Engineer: The target is 7,8-dihydroneopterin aldolase: MDDEEIVKGDKLILRGLMFHGFHGVKPEERKLGQKFLVEVDAWLDLRAAGKSDNLVDSVSYTDIYRRIVKDIMEGPPQNLLESVAHLIASTTLTKFPQISAVRVKVGKPHVSVPGPVDYLGVEILRKRSDVQQ

The starting antibody Fv, numbered sequentially along each chain, is: VH: EVQLVQSGAEVKKPGESLKISCQAFGYSFTQHQIEWIRQMPGQGLEWIGLIYPSINYVNYNENFKGQATLSADKSSSTAYLQWSSLKASDTAMYFCARQAPFSSGYDSLDYWGQGTMVTVSS VL: DVVMTQTPLSLPVTPGEPASISCTSGQSPLDDDDLPDLHWYLQKPGQSPKLLIYKLSERASGVPDRFSGSGSGTDFTLKISRVEAEDVGVYFCSQSRLFFITFGQGTKLEIK

This is the structural model for those sequences.
Amino acid sequence: MDDEEIVKGDKLILRGLMFHGFHGVKPEERKLGQKFLVEVDAWLDLRAAGKSDNLVDSVSYTDIYRRIVKDIMEGPPQNLLESVAHLIASTTLTKFPQISAVRVKVGKPHVSVPGPVDYLGVEILRKRSDVQQ
Amino acid sequence: EVQLVQSGAEVKKPGESLKISCQAFGYSFTQHQIEWIRQMPGQGLEWIGLIYPSINYVNYNENFKGQATLSADKSSSTAYLQWSSLKASDTAMYFCARQAPFSSGYDSLDYWGQGTMVTVSS
Amino acid sequence: DVVMTQTPLSLPVTPGEPASISCTSGQSPLDDDDLPDLHWYLQKPGQSPKLLIYKLSERASGVPDRFSGSGSGTDFTLKISRVEAEDVGVYFCSQSRLFFITFGQGTKLEIK
């Protein structure tokens, strides 16, 4: 299945994930931290789980949330949101071989910049082929 | 089948450096973290750190920062542990291990290398 | 960093009898969530450790059902319903997160 077909199919949806973290290059970001908002989409075939009603045929989105996203967002600080998002996506693909693609959005709703800014962030899409090299 | 093969035993003098290799077989090397653990004679297991080869990410046990350096070569599917300025107290068996996928082992260490014995004596 | 404490450190057992090993997490005040990322390993004499139980109670592939894990909060237990000669070795508990692993001191199981 090519990449465009993968992202049109079944997926797990994680929205509204909020964390206090210390990612950033500025001293105040590293010292004081700030709030981050995270979204994750994880593509996998959900047909078997839908028939069996058995979690072994699917993936626990609470494991994605608690064991991947939380550990990364609250873990060792990274300089760039691009690196944070990539780490979330790459780890999700690595930890769940049945996931074919991951979309990650990471943003700062209360960024310290001049002007009326509501939200700054990055959104990336990573496929299994992107992490197998 | 999955296998981690480590370099052979070494006898070192205090102040020398160490470089141990861990070559992975039977799986996609870049898709799994490699953990390093040491075991001093007659003692338990100490976690040294991990490397995540696909993104070249490394994290260390705070007790070994500045002493241990982890690296990986994707082209040879090999992880390395380097240890600077060995002391007699660094005499230990050194293991590499693979972190499992969540579906078959959660975040446990499902495959271990055979170990590399390092003896540091004057 | 989480301290894992095992008891007993030495466990002589008569073949055919049950055995029980305890592991206690020295949980920090900020450690709040699920603590069931507890794993057990067996290191037989002269061998590398091997995964025995993962995620508190899940047996690894090929592990006999006489091995069982349980626990809640910070207190965890590995039980062997009937000890066999092949069970001799050092048992380690561990607690792990994505970026960090802590091991217990180990429990040496011996046949009397």
């Amino acid at each position: 299945m090519d990449d465009e077909e993968i992202v049109k199919g079944d997926k797990l949806i994680l929205r509204g994930l909020m964390f206090h973290g210390f990612h950033g290059v500025k001293p105040e970001e590293r010292k004081l931290g700030q709030k981050f908002l995270v979204e994750v989409d994880a593509w996998l075939d959900l047909r078997a789980a839908g028939k069996s009603d058995n979690l072994v045929d699917s993936v626990s989105y609470t494991d994605i949330y608690r064991r991947i996203v939380k550990d990364i967002m609250e873990g060792p600080p990274q300089n760039l949101l691009e690196s944070v998002a990539h780490l979330i996506a790459s780890t999700t693909l690595t930890k769940f071989p049945q996931i074919s693609a991951v979309r990650v959005k990471v943003g700062k709703p209360h960024v310290s910049v001049p002007g009326p800014v509501d939200y700054l962030g990055v959104e990336i899409l990573r496929k299994r082929s992107d992490v197998q090299q | 089948e999955v296998q981690l093969v480590q370099s052979g035993a070494e006898v070192k003098k205090p102040g020398e450096s160490l470089k141990i290799s861990c070559q992975a077989f039977g799986y996609s090397f870049t898709q799994h973290q490699i953990e390093w653990i040491r075991q001093m004679p007659g003692q338990g297991l100490e976690w040294i750190g991990l490397i995540y080869p696909s993104i070249n990410y490394v994290n260390y046990n705070e007790n070994f920062k500045g002493q241990a350096t982890l690296s990986a070569d994707k082209s040879s599917s090999t992880a390395y542990l380097q240890w600077s300025s060995l002391k007699a107290s660094d005499t230990a068996m050194y293991f590499c291990a693979r972190q499992a996928p969540f579906s078959s082992g959660y975040d446990s260490l499902d495959y271990w290398g055979q170990g590399t014995m390092v003896t540091v004596s004057s | 960093d989480v301290v894992m404490t095992q008891t007993p450190l030495s466990l002589p057992v008569t073949p055919g009898e049950p055995a029980s090993i305890s592991c206690t997490s020295g949980q920090s005040p900020l450690d709040d969530d699920d603590l069931p990322d507890l794993h057990w390993y067996l290191q037989k004499p002269g061998q590398s450790p091997k995964l025995l139980i993962y995620k508190l109670s899940e047996r690894a592939s090929g592990v006999p059902d006489r091995f069982s894990g349980s626990g809640s909060g910070t207190d965890f237990t590995l039980k062997i319903s009937r000890v066999e000669a092949e069970d001799v070795g050092v048992y380690f508990c561990s607690q792990s997160r994505l970026f960090f692993i802590t091991f217990g001191q180990g429990t040496k199981l011996e046949i009397k």

Analyst: Every structure and binding effect here is a computed prediction, not a measurement.

Engineer: The first step is light D33N/D37W. D33 has no stable contact, while D37 forms a salt bridge with target R67. Does this cost us any binding?

Analyst: Yes, predicted binding falls sharply, so the starting design stays. The variant has no reliable modeled placement, but exchanging an acid for a bulky indole would remove the charge pairing with target R67.

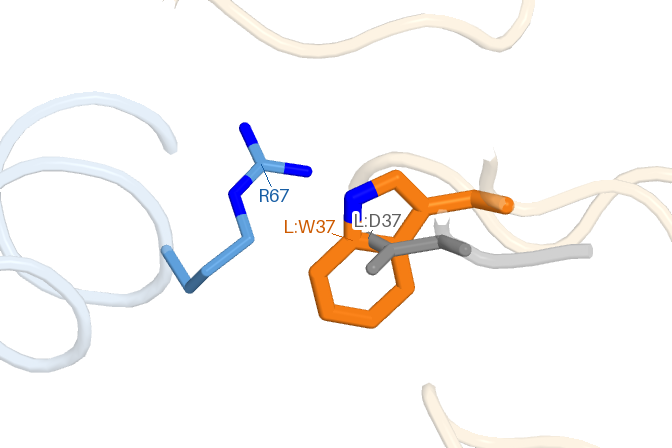
Light D37W beside target R67, with the old side chain gray, the new one orange and the target blue. Here and below, any dashes link polar atoms that lie close in one sampled model; the text follows the consensus of the predictions, so the two can differ.

Engineer: Next is heavy Y52L/Y57F/S103G. Y52 hydrogen-bonds to and rests against target T91, Y57 grazes target P76 and Q78, and S103 brushes target K95, P97 and Q98. Is this a stronger or weaker candidate?

Analyst: Stronger, by prediction, and it becomes the best design so far. Heavy L52 meets target T94, heavy F57 lies against target L87, and heavy G103 makes no lasting contact. Nonpolar side chains may suit this helix face, though no single mutation can take the credit.

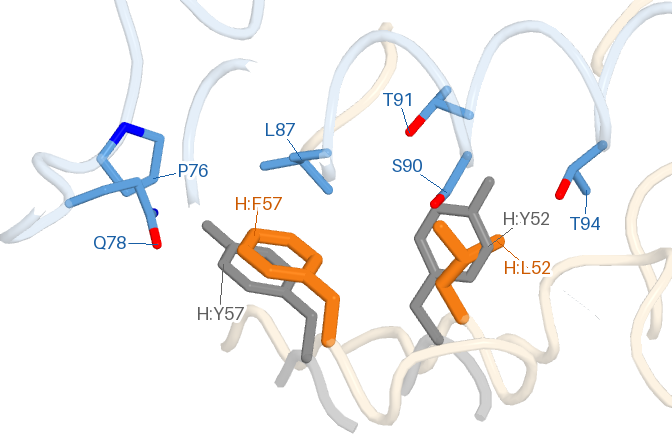
Heavy Y52L/Y57F with target L87, T91 and T94.

Engineer: Take heavy Q31S/Q99D with light D37F. Heavy Q31 skims target T94, R128 and Q132, heavy Q99 hydrogen-bonds to target K95, and light D37 pairs with target R67. Could this boost binding?

Analyst: No, a large loss is predicted. Heavy S31 and D99 only graze target T94 and K95, respectively, while light F37 lies against target R67 without balancing its charge. Heavy F102 also loses its backbone hydrogen bond to target K95, so several causes are plausible.

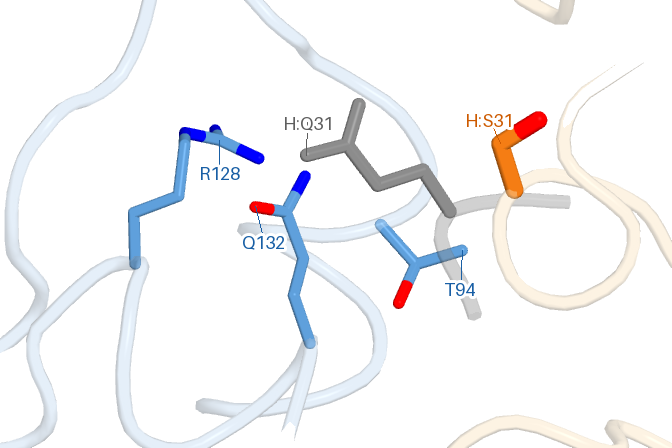
Heavy Q31S with target T94, R128 and Q132.

Engineer: True or false: just heavy Q99D with light D37F, changing those same partners of target K95 and R67, would favor binding.

Analyst: False; it is predicted to disfavor binding strongly. There is no trustworthy bound structure to inspect, but keeping heavy Q31 evidently does not rescue the pair.

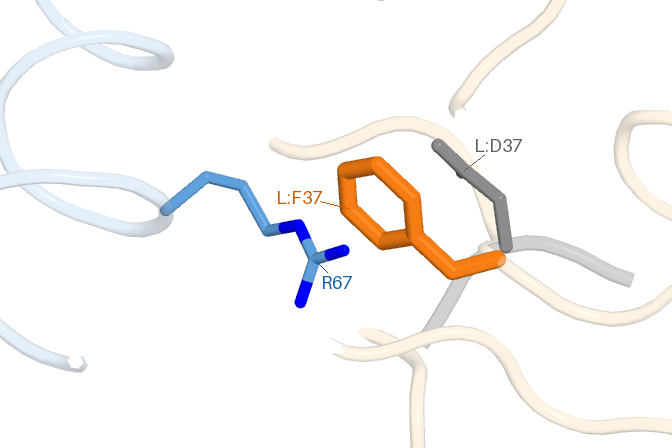
Light D37F with target R67.

Engineer: Summarise the consequence of heavy Q99D alone, replacing the amide that hydrogen-bonds to target K95.

Analyst: Enhanced predicted binding, and the mutation is carried forward. The hydrogen bond becomes a salt bridge, probably a better match for the positive lysine. This also points to light D37F as the damaging mutation in the previous step.

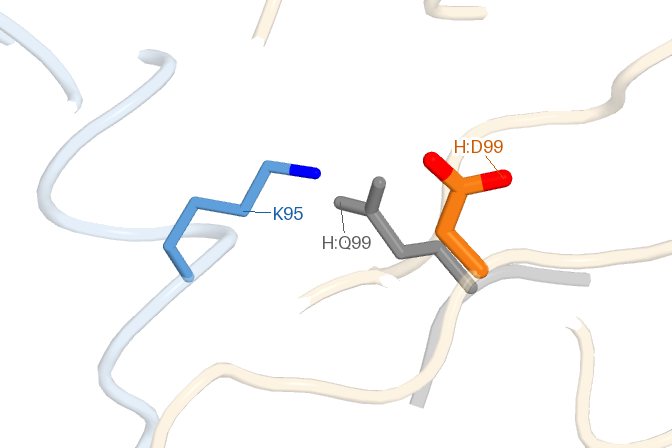
Heavy Q99D with target K95.

Engineer: Heavy Q33 now hydrogen-bonds to target K95, and light D37 still pairs with target R67. Does heavy Q33S with light D37F cost us anything?

Analyst: Yes, a great deal of predicted binding. Heavy S33 has no steady partner, and light F37 touches target R67 without a salt bridge. Both basic target residues lose a polar partner, which likely explains the drop.

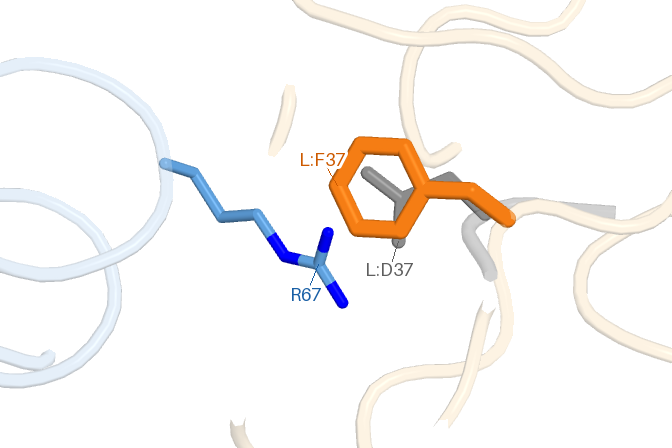
Light D37F beside target R67.

Engineer: Heavy F57 rests on target L87. Would heavy F57I be a stronger or weaker candidate?

Analyst: Much weaker, the prediction suggests. Isoleucine still touches target L87, so the contacts alone do not explain it. Perhaps a flat ring fits this surface better than a beta-branched side chain.

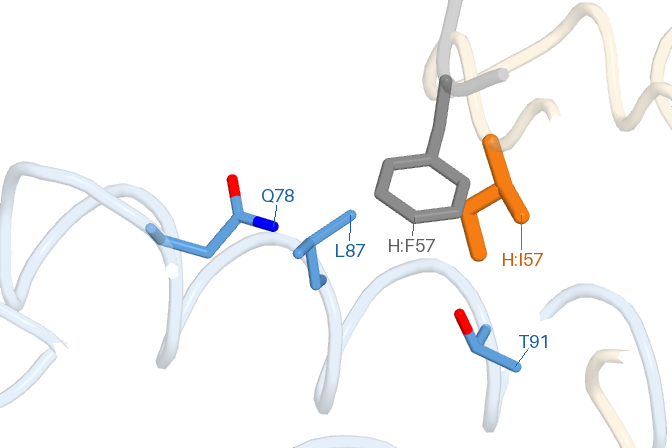
Heavy F57I with target Q78, L87 and T91.

Engineer: Could heavy Q33S/D107S boost binding? Both residues engage target K95, Q33 through its hydrogen bond and D107 through packing and a salt bridge.

Analyst: No, binding is expected to fall steeply. Heavy S33 hardly reaches target K95, heavy S107 has no stable contact, and heavy F102 loses its backbone bond to that lysine. Heavy P101 also leaves target P97. Short, neutral serines probably cannot maintain the network around the lysine.

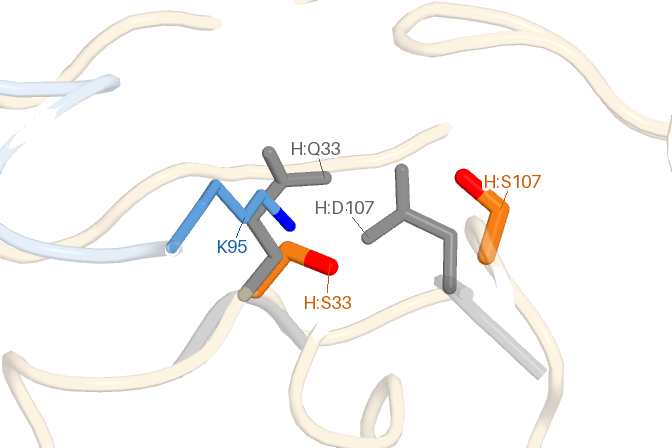
Heavy Q33S/D107S with target K95.

Engineer: Now heavy Q31S/N56S with light D37F. Heavy Q31 skims target T94, R128 and Q132, heavy N56 has no regular partner, and light D37 bridges to target R67. True or false: this favors binding.

Analyst: False; modeled binding is far poorer. The serines offer almost no contact, and light F37 again trades the salt bridge for packing. That trade is the likeliest cause, although heavy P101, F102 and D107 also lose contacts around target K95 and P97.

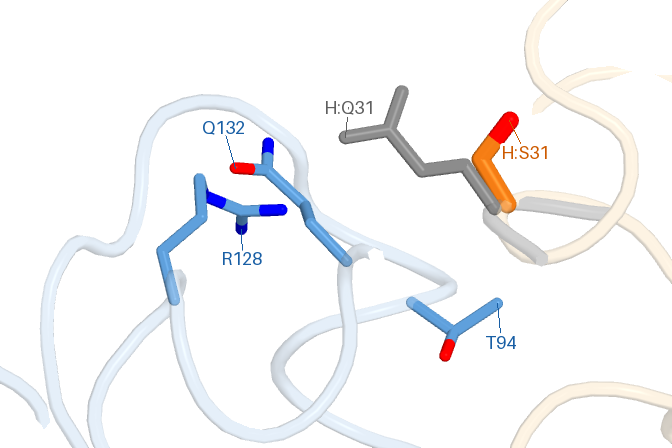
Heavy Q31S near target T94, R128 and Q132.

Engineer: Summarise the effect of heavy G105K with light L38I/S96P. None of the original residues contacts the target consistently.

Analyst: Reduced binding is predicted. The replacements make no steady contact either, so the cause is unclear. Removing glycine or adding proline may reshape a loop, which would fit heavy D107 losing its packing against target K95.

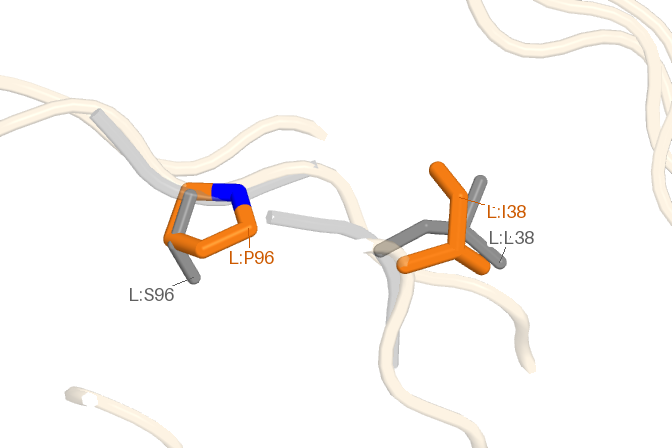
Light L38I/S96P, with no target residue close enough to draw.

Engineer: Heavy Q33 hydrogen-bonds to target K95, while heavy F57 and P101 sit against target L87 and P97. Does heavy Q33L/F57L/P101N cost us binding?

Analyst: Yes, predicted binding drops. Heavy L57 and N101 keep those packing partners, but heavy L33 cannot hydrogen-bond through its side chain, and heavy D107 loses its bridge to target K95. A new salt bridge from light D34 to target K70 apparently does not compensate, though the mutations' effects cannot be separated.

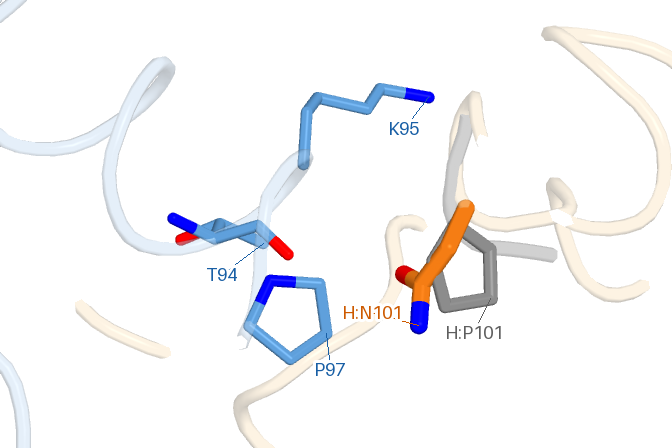
Heavy P101N with target T94, K95 and P97.

Engineer: Heavy S54 lightly touches target T94 and V131, and light D31 forms a salt bridge with target R66. Would heavy S54K with light D31E be stronger or weaker?

Analyst: Weaker, according to the prediction. Heavy K54 rests against target V131, light E31 keeps the bridge, and light D33 adds another to target R66. Heavy D107 loses its packing on target K95, but the contacts give no clear explanation overall.

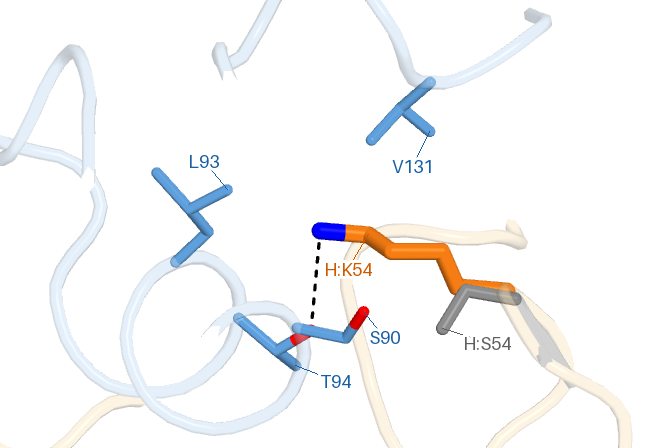
Heavy S54K with target S90, L93, T94 and V131.

Engineer: Could heavy Q31D with light D37Y improve binding? They replace the glutamine skimming target T94, R128 and Q132 and the acid paired with target R67.

Analyst: No, a large reduction is expected. Heavy D31 only brushes the target. Light Y37 lies against target R67 and hydrogen-bonds to target D63, but that seems a poor substitute for the salt bridge.

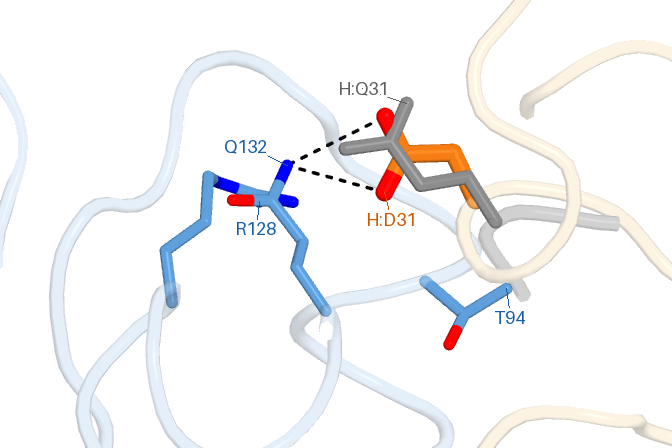
Heavy Q31D with target T94, R128 and Q132.

Engineer: Consider light L98Y/F99Q. L98 contacts target D71, I72 and T91, with a backbone hydrogen bond to D71, and F99 contacts target D71, I72 and P76. True or false: this favors binding over the best design so far.

Analyst: True, as predicted, and both mutations are kept. Light Y98 retains the backbone bond and lies along target K70, D71 and E74, while light Q99 touches target I72. Heavy F102 and Y106 gain packing on target D63 and R67, respectively. More polar side chains may suit this charged stretch, but neither mutation is tested alone.

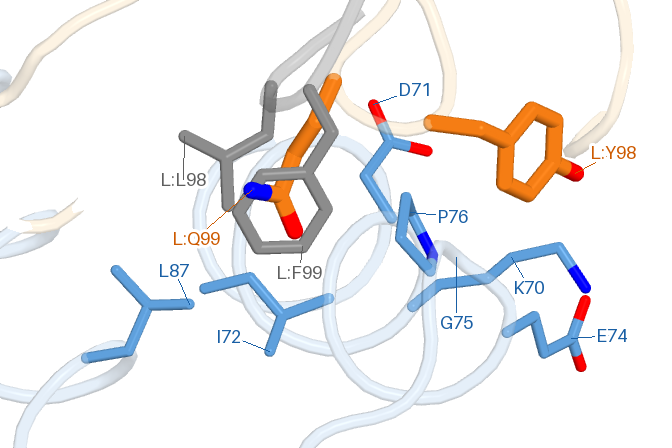
Light L98Y/F99Q, with the old binder overlaid on the new pose, near target K70, D71, I72, E74 and P76.

Engineer: Summarise the consequence of heavy S28N/P101L/F102V. S28 grazes target Q133 and P101 rests on target P97. F102 nestles among target D63, R67, I68, K95 and F96, bonding backbone to backbone with K95.

Analyst: Greatly reduced predicted binding, with no dependable bound structure. Valine is probably too small to fill the phenylalanine's site, though the other mutations may contribute.

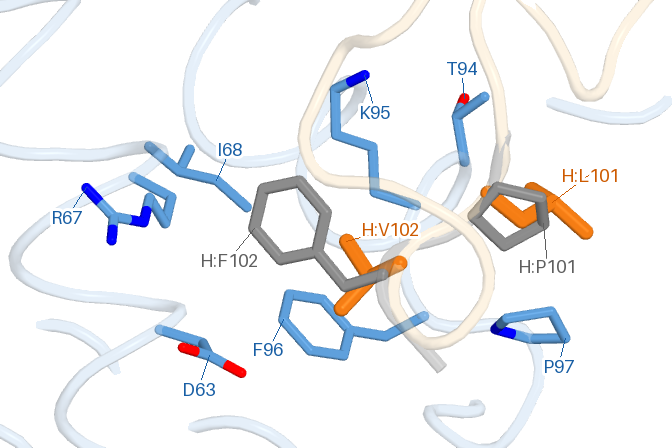
Heavy P101L/F102V with target D63, R67, I68, K95, F96 and P97.

Engineer: Which design is best overall?

Analyst: The one carrying heavy Y52L/Y57F/Q99D/S103G and light L98Y/F99Q, predicted to bind far better than the start through a confidently modeled interface. Its sequence is: VH: EVQLVQSGAEVKKPGESLKISCQAFGYSFTQHQIEWIRQMPGQGLEWIGLILPSINFVNYNENFKGQATLSADKSSSTAYLQWSSLKASDTAMYFCARDAPFGSGYDSLDYWGQGTMVTVSS VL: DVVMTQTPLSLPVTPGEPASISCTSGQSPLDDDDLPDLHWYLQKPGQSPKLLIYKLSERASGVPDRFSGSGSGTDFTLKISRVEAEDVGVYFCSQSRYQFITFGQGTKLEIK

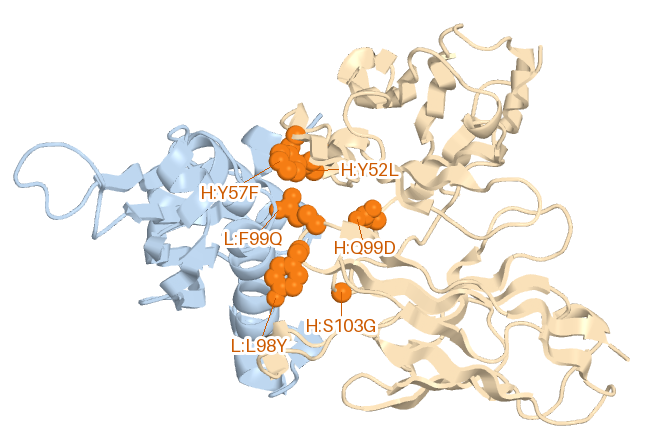
The final complex, with the target pale blue, the binder pale orange and the mutated side chains as orange spheres.

Engineer: What does this target want from a binder?

Analyst: The predictions favor acids facing its basic residues: light D37 at target R66 and R67, and heavy D99 and D107 at target K95, supported by the amide of heavy Q33. They also favor aromatic rings at heavy 57, against target L87, and probably at heavy 102, between target I68 and F96. Heavy L52 and G103 and light Y98 and Q99 are supported only as parts of combinations.

They argue against an aromatic residue at light 37, isoleucine at heavy 57, and combinations that strip polar partners from target K95 or shrink heavy F102. In these models, extra contacts elsewhere do not make up for losing the central charge pairs.